# Designing a minibinder for glycine cleavage system H protein

Target, glycine cleavage system H protein: MIPEDLKYTREHEWLRMEDDLAVVGITDYAQRELGDVVFVDLPAVGSTVQQGEIFGSIDSVKTASDLYSPISGEVVEINSALADDPALVNTDPYGKGWMIKVRPRDESELDNLLTPQEYREYVREE

Starting binder: PKSFWQIFAEKFLEAKDEEEFLERMDRIFEEQGVSPERRRRFLKKLRKKYRREERRGPPFPRALLQ

A model of the two together, with the target as the first chain:
């Protein structure tokens, strides 16, 4: 499932703008490829992230992956529920499985992200 | 079939201490085919989570089964 109100990275992160904050997580496709998520390592609140750079990591029983930020800015919130229940990434990747909220430094960076249609075509080719 | 976090909660409640908990979880990861290097990394992370859950007290680990 690929929601129509989001932007995407080629590394399977999604971004939703909620007011002036960018909410970030991984797609339904990514969580299916990972399998049962066991750990999610997220940055500290107050840290800075850069578009295209690693902000954290995710481990499943099957494999591990780095998490890449879709946007540059300050991390203003992390989903602390994932420390206790990382399976939220599997069961609700676009909702309760969100990972970080970033205050964007430069909203023009959204133009570098994939639209839902572009992401759908990208995932279909893989 | 039990989720990983149901297994975590069961072994947390069953183990007498941190070392026994880690040994039990290591065997589970080994049985699932997790490489020795990844198991070592998982155990390091599990030690931190064990200590966090131990500070919270008994009712919280059972909430992981919900």
């Amino acid at each position: 499932m690929i929601p129509e109100d989001l932007k995407y990275t080629r590394e399977h992160e999604w971004l939703r703008m909620e007011d002036d904050l960018a909410v970030v997580g991984i797609t339904d496709y990514a969580q299916r490829e990972l399998g049962d998520v066991v750990f999610v390592d997220l940055p500290a609140v107050g840290s800075t992230v850069q578009q295209g750079e690693i902000f954290g990591s995710i481990d499943s029983v099957k494999t591990a992956s780095d998490l890449y930020s879709p946007i540059s800015g300050e991390v203003v919130e992390i989903n602390s529920a994932l420390a206790d229940d990382p399976a939220l990434v599997n069961t609700d990747p676009y909702g309760k499985g969100w990972m970080i909220k970033v205050r964007p430094r430069d909203e023009s960076e959204l133009d570098n992200l994939l639209t839902p249609q572009e992401y759908r075509e990208y995932v279909r080719e893989e | 079939p039990k989720s990983f976090w149901q297994i975590f909660a069961e072994k947390f409640l069953e183990a007498k201490d941190e070392e026994e908990f880690l040994e039990r979880m290591d065997r589970i990861f080994e049985e699932q085919g997790v490489s020795p290097e990844r198991r070592r990394r998982f155990l390091k992370k599990l030690r931190k989570k064990y200590r966090r859950e131990e500070r919270r007290g008994p009712p919280f680990p059972r909430a992981l089964l919900q």

Every structure here, and every gain or loss in binding, is computed rather than measured.

## R38Y + L46W

What happens when binder Arg38 and Leu46, both on helix 3, become aromatic?

Prediction: Binding is expected to be weaker. In the parent, Arg38 hydrogen-bonds to the backbone of target Ser60, Val61 and Thr63, while Leu46 rests against target Phe39. Bulky rings may fit poorly here, but the mutant cannot be placed reliably and the two effects cannot be separated.

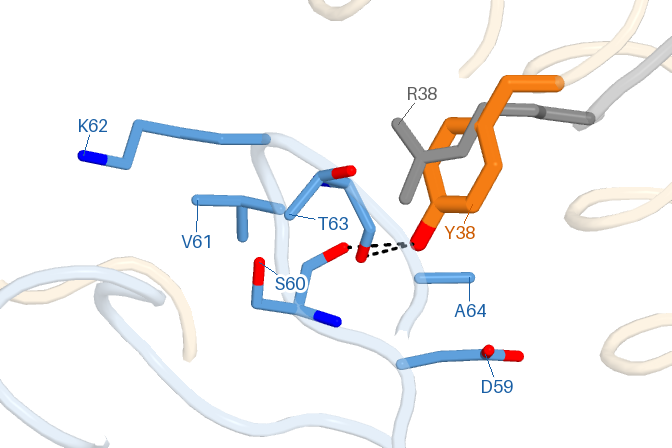
R38Y is shown with the old side chain gray, the new one orange, and target Asp59 through Ala64 blue. Throughout, dashed lines are the polar contacts of just the one model drawn; the text counts only contacts that most of the models share.

## L46Y

How does a lone tyrosine at binder position 46 fare?

Prediction: This mutant also has weaker predicted binding. Its position on the target is uncertain, but the larger, more polar ring may not fit where leucine meets target Phe39. The starting design remains the parent.

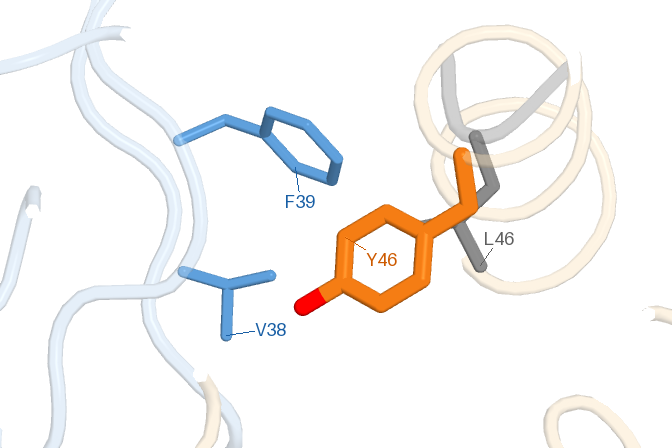
L46Y appears beside target Val38 and Phe39.

## W5K

What does trading tryptophan for lysine on the binder's first helix do?

Prediction: Modelled binding is stronger, and the mutant becomes the parent. Trp5 lies against target Val38 and Pro86, whereas Lys5 only grazes target Asp84 and Asp85. Attraction between its positive charge and these acidic residues plausibly outweighs the lost packing.

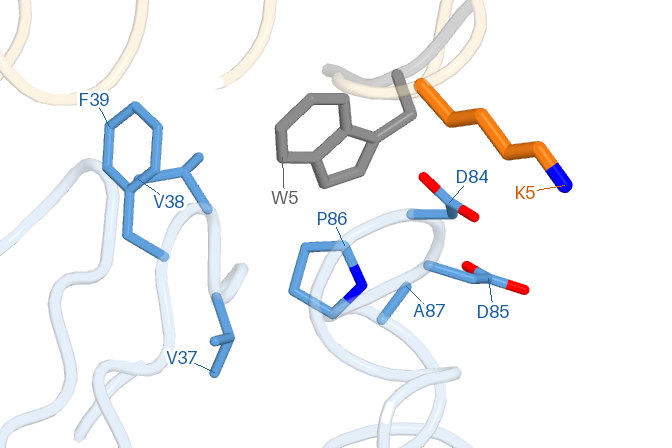
W5K is shown near target Val38, Asp84, Asp85 and Pro86.

## R38A + L46Y

What if tyrosine at binder position 46 comes with alanine at 38?

Prediction: Computed binding is much weaker than the parent's, and no dependable complex emerges. Alanine cannot supply arginine's hydrogen bonds to the target backbone around Val61. That loss probably adds to the cost of Tyr46.

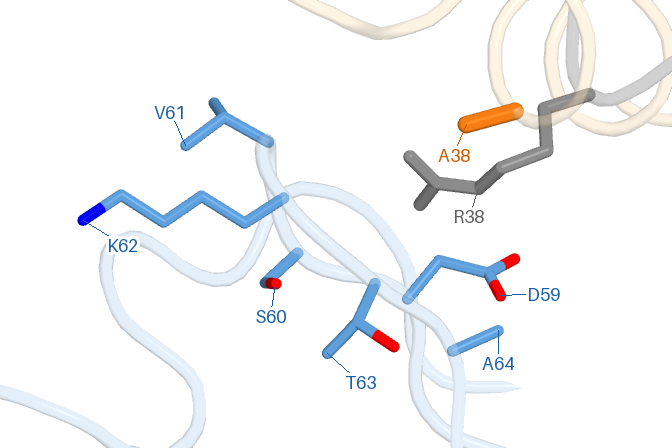
R38A is drawn with target Asp59 through Ala64.

## P1S + F42L + K49P

How does the binder respond to serine at its first position, with leucine and proline in helix 3?

Prediction: The result is weaker predicted binding. In the parent, Pro1 has no lasting target contact, Phe42 sits against target Val38, Phe39 and Asp59, and Lys49 hydrogen-bonds to the backbone of target Ala83. Proline cannot make that bond and tends to break helices, so K49P is a reasonable suspect, although it is not isolated and the mutant's placement is uncertain.

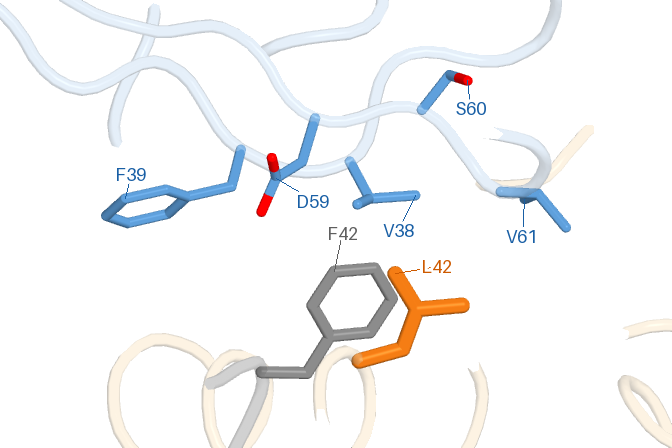
F42L is shown with target Val38, Phe39 and Asp59.

## E30A + L46A

What follows from placing an alanine in each of the binder's second and third helices?

Prediction: Binding comes out stronger in the model, and both changes are kept. Position 30 makes no consistent target contact before or after. Ala46 only brushes target Phe39, where leucine makes fuller contact, while binder Phe4 gains contact with target Val61. A smaller residue at 46 may let the binder settle differently, but neither change can be credited alone.

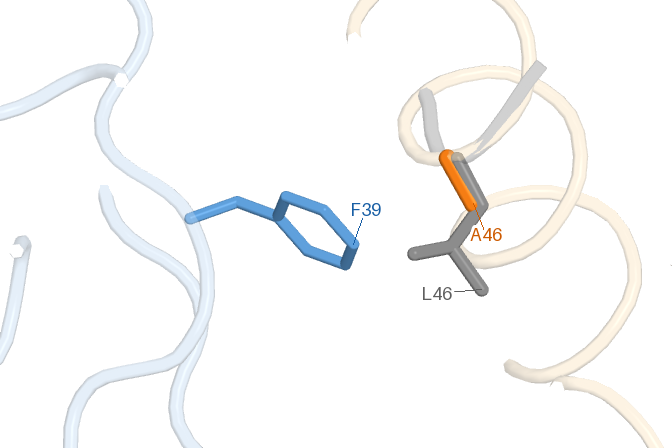
L46A appears next to target Phe39.

## R38Q

Can glutamine stand in for binder Arg38?

Prediction: Expected binding is far weaker, with no trustworthy bound arrangement. Glutamine can donate hydrogen bonds, but it is shorter and uncharged. It may fail to reproduce arginine's bonds to the backbone of target Ser60, Val61 and Thr63 while offering little nonpolar packing in exchange.

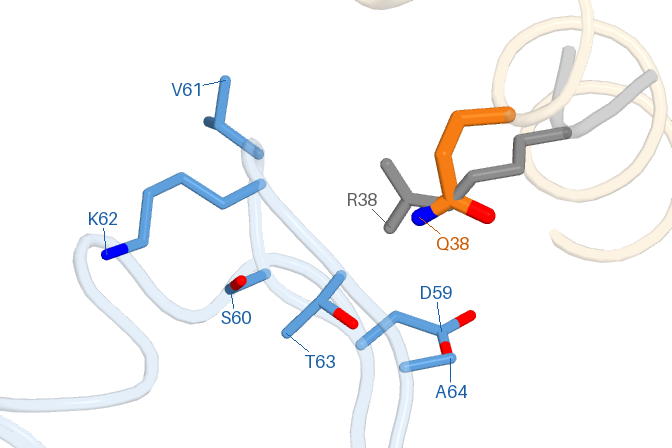
R38Q is shown near target Ser60, Val61 and Thr63.

## K5F

What does an aromatic ring at binder position 5 do in this parent?

Prediction: It makes modelled binding much weaker. The parent's Lys5 lies against target Asp85, while the mutant's contacts are uncertain. Together with W5K, this suggests that the acidic patch prefers a positive side chain to a hydrophobic ring.

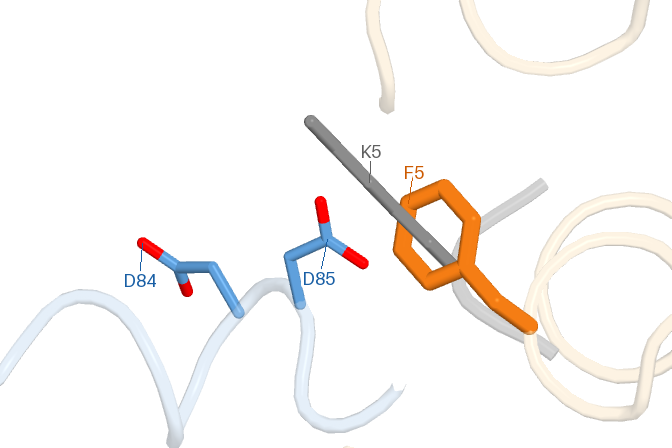
K5F is drawn beside target Asp84 and Asp85.

## F4M + K5V + R41A

What if two changes in the binder's first helix accompany alanine at 41?

Prediction: Much weaker binding is computed. In the parent, Phe4 contacts target Val38 and Val61, Lys5 meets target Asp85, and Arg41 forms a salt bridge with target Asp59. The mutant has no well-defined placement. Losing the ring or either positive charge could be responsible.

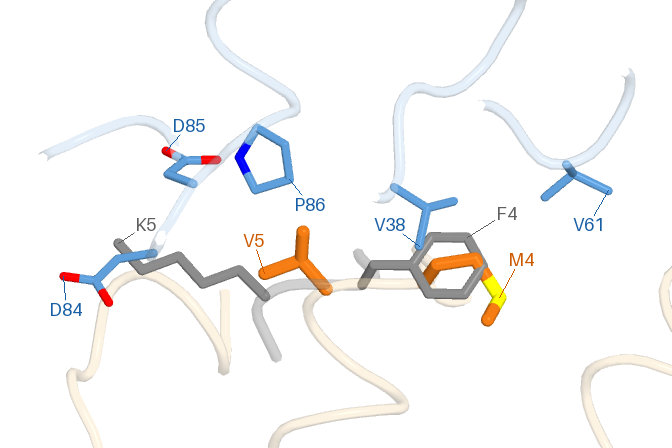
F4M and K5V appear with target Val38, Val61, Asp84 and Asp85.

## F4A + K5I + R52Y

How do alanine and isoleucine fare at binder positions 4 and 5, alongside tyrosine late in helix 3?

Prediction: Again, predicted binding is far weaker and the complex is uncertain. Alanine removes the ring that covers target Val38 and Val61, and isoleucine removes the charge beside target Asp85. The parent's Arg52 pairs with target Asp84 and hydrogen-bonds to the backbone of target Ala83, so all three changes may contribute.

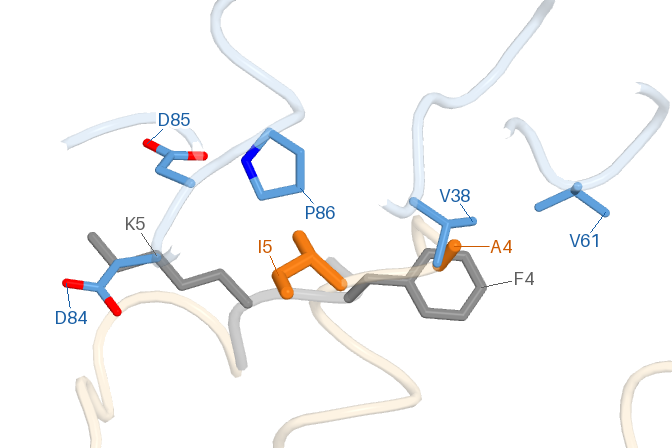
F4A and K5I are shown near target Val38, Val61, Asp84 and Asp85.

## F42K

Does lysine suit binder position 42, in the middle of helix 3?

Prediction: The mutant's modelled binding is much weaker, and it finds no reliable seat. Phe42 touches target Asp59, but also the hydrophobic Val38 and Phe39. Burying a charge against those two probably costs more than pairing with the aspartate could return.

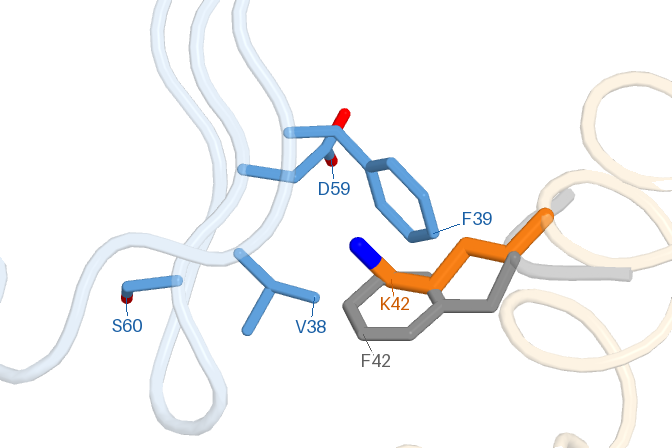
F42K is overlaid on the parent's pose, with target Val38, Phe39, Asp59 and Ser60.

## P1S + P58G

What comes of replacing two prolines in the binder's loop regions?

Prediction: Computed binding is stronger, and both changes pass into the parent. Neither position holds a steady contact with the target before or after, so the contacts do not explain the gain.

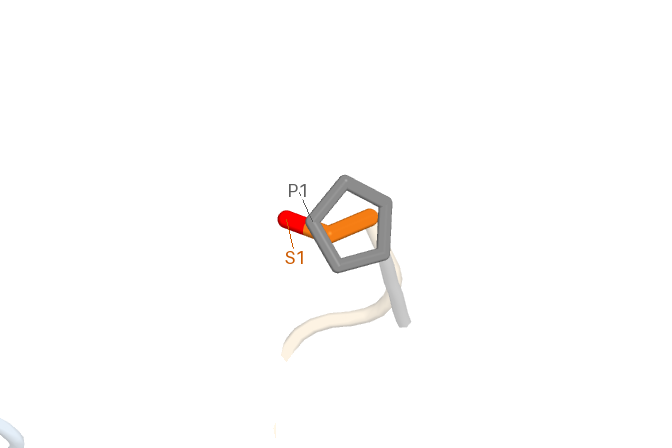
P1S is shown with no target residue close enough to draw.

## R38V + F60K

What about valine at binder position 38, with lysine in the binder's tail?

Prediction: Binding is predicted to be far weaker, and the bound geometry is unclear. Binder Phe60 only skims target Asp84, whereas Arg38 bonds to the target backbone and leans on target Thr63. Short, β-branched valine may be unable to make up for those contacts, though F60K could also contribute.

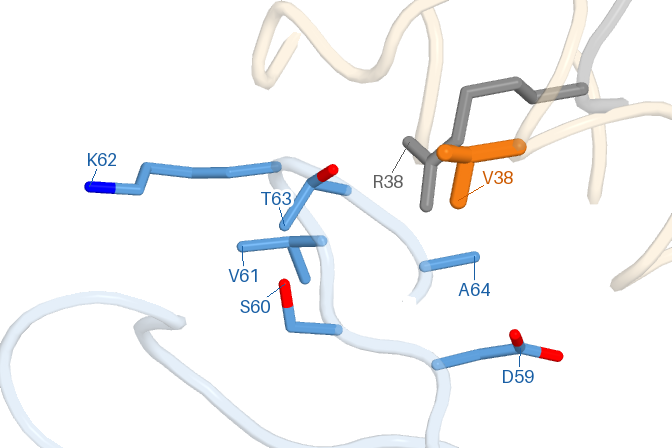
R38V appears with target Asp59 through Ala64.

## K5F + Q32N

What if phenylalanine at binder position 5 is paired with a shorter amide in helix 2?

Prediction: The pair gives much weaker modelled binding. Lys5 contacts target Asp84 and Asp85, forming a salt bridge with the latter. Phe5 rests on target Asp84 and Pro86 without that bridge, and Asn32 scarcely reaches target Val61, which Gln32 lies against. The lost charge pairing fits the result for K5F alone, and the shorter reach may add to it.

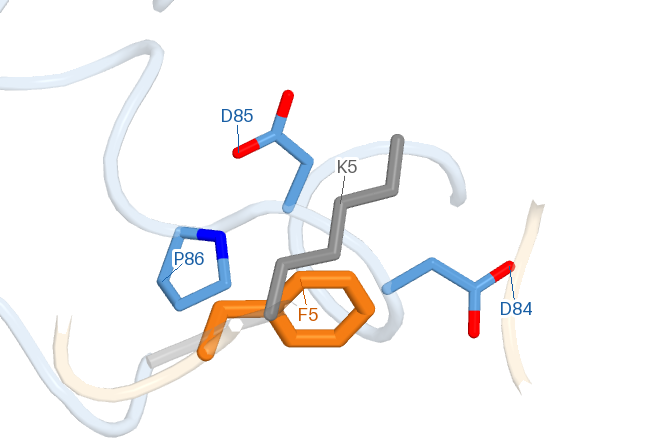
K5F is drawn with target Asp84, Asp85 and Pro86.

## K45V + R52H

How does the binder fare with valine and histidine replacing two basic residues on helix 3?

Prediction: Expected binding becomes much weaker. The parent's Lys45 lies across target Phe39 and forms salt bridges with target Asp41 and Asp59, while Arg52 pairs with target Asp84. The mutant cannot be positioned with confidence, plausibly because neither valine nor mostly neutral histidine replaces those charges.

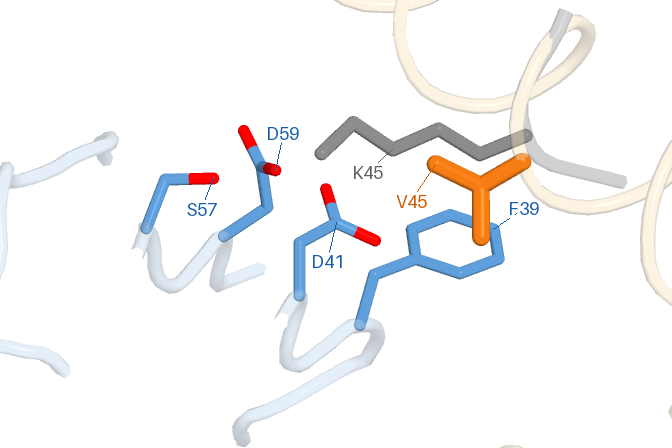
K45V is overlaid on the parent's pose, beside target Phe39, Asp41, Ser57 and Asp59.

## Q32M + R38L + F42L

What happens with methionine at binder position 32 and leucines at 38 and 42?

Prediction: Stronger binding is computed, and all three changes are carried forward. Met32 keeps the contact with target Val61. Leu38 gives up arginine's backbone hydrogen bonds and nestles against target Lys62 and Thr63. Leu42 still meets target Val38, Phe39 and Asp59, but no longer Ser60.

Elsewhere, binder Phe4 trades target Val61 for Phe39, which binder Phe29 stops touching. Binder Arg41 gains contact with target Ala64, and binder Lys45 gains a hydrogen bond to target Ser57. Leucine at 38 may offer a nonpolar fit that alanine, valine, glutamine and tyrosine lack, but the gain belongs to the combination.

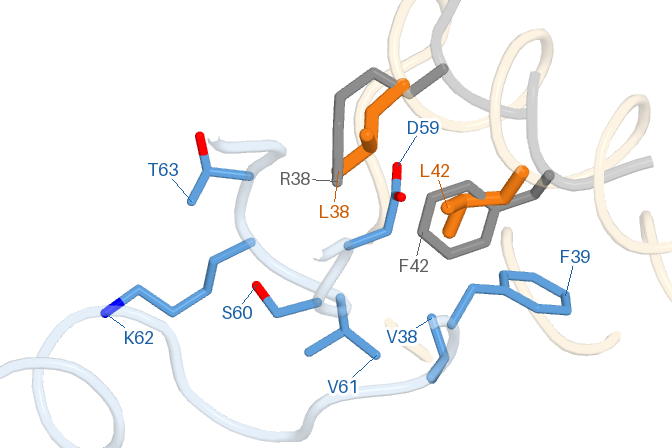
R38L and F42L are shown with target Val38, Phe39 and Asp59 through Thr63.

## F4Y + L42W

What do larger aromatic side chains do at binder positions 4 and 42?

Prediction: They leave predicted binding far weaker, so the parent stays. Phe4 and Leu42 both press against target Val38 and Phe39. An added hydroxyl or a bulky indole may crowd this shared patch, although the mutant's complex is too uncertain to tell.

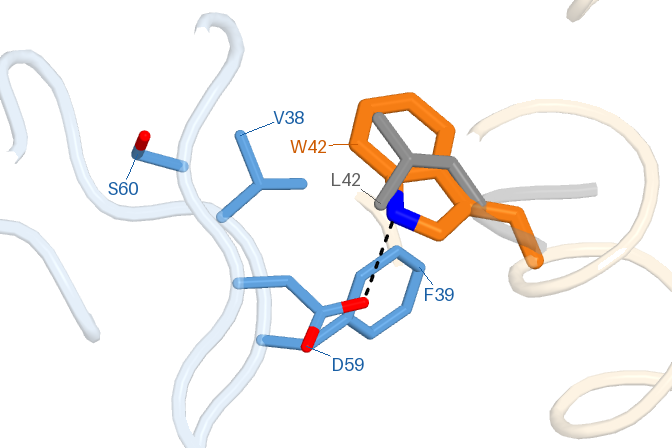
L42W appears beside target Val38, Phe39, Asp59 and Ser60.

## What this target wants from a binder

The best design carries P1S + W5K + E30A + Q32M + R38L + F42L + L46A + P58G. Its interface is modelled with confidence, and its predicted binding is much stronger than that of the starting design.

Final binder: SKSFKQIFAEKFLEAKDEEEFLERMDRIFAEMGVSPELRRRLLKKARKKYRREERRGGPFPRALLQ

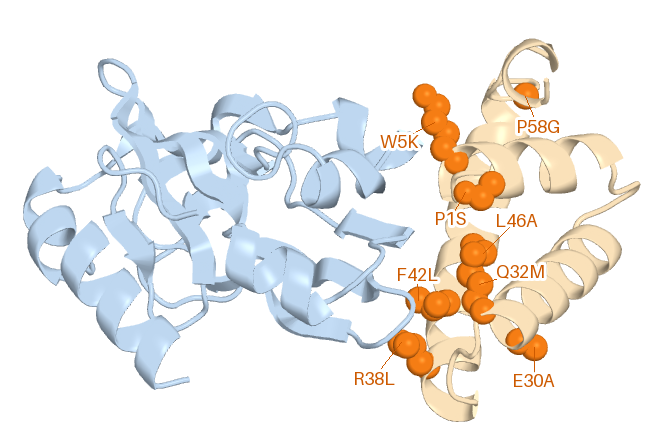
The final complex shows the target in pale blue and the binder in pale orange, with side chains that differ from the start as orange spheres.

The predictions favor a nonpolar center with moderately sized side chains. Binder Phe4 and Leu42 cover target Val38 and Phe39, while binder Met32 and Val34 meet target Val61. Binder position 38 works as an arginine bonding to the target backbone or, alongside Met32 and Leu42, as a leucine against target Lys62 and Thr63.

Around that center, they favor positive residues facing the target's aspartates: binder Lys5 by Asp85, Arg41 with Asp59, Lys45 with Asp41 and Asp59, and Lys49 with Asp84. Alanine is enough at binder position 46.

On the binder, the predictions argue against aromatic residues at 5 or 46, glutamine at 38 and lysine at 42. With less certainty, because the changes come in groups, they also disfavor replacing Phe4, removing the charge at 41 or 45, placing alanine, valine or tyrosine at 38, enlarging 42 to tryptophan, and putting proline in helix 3.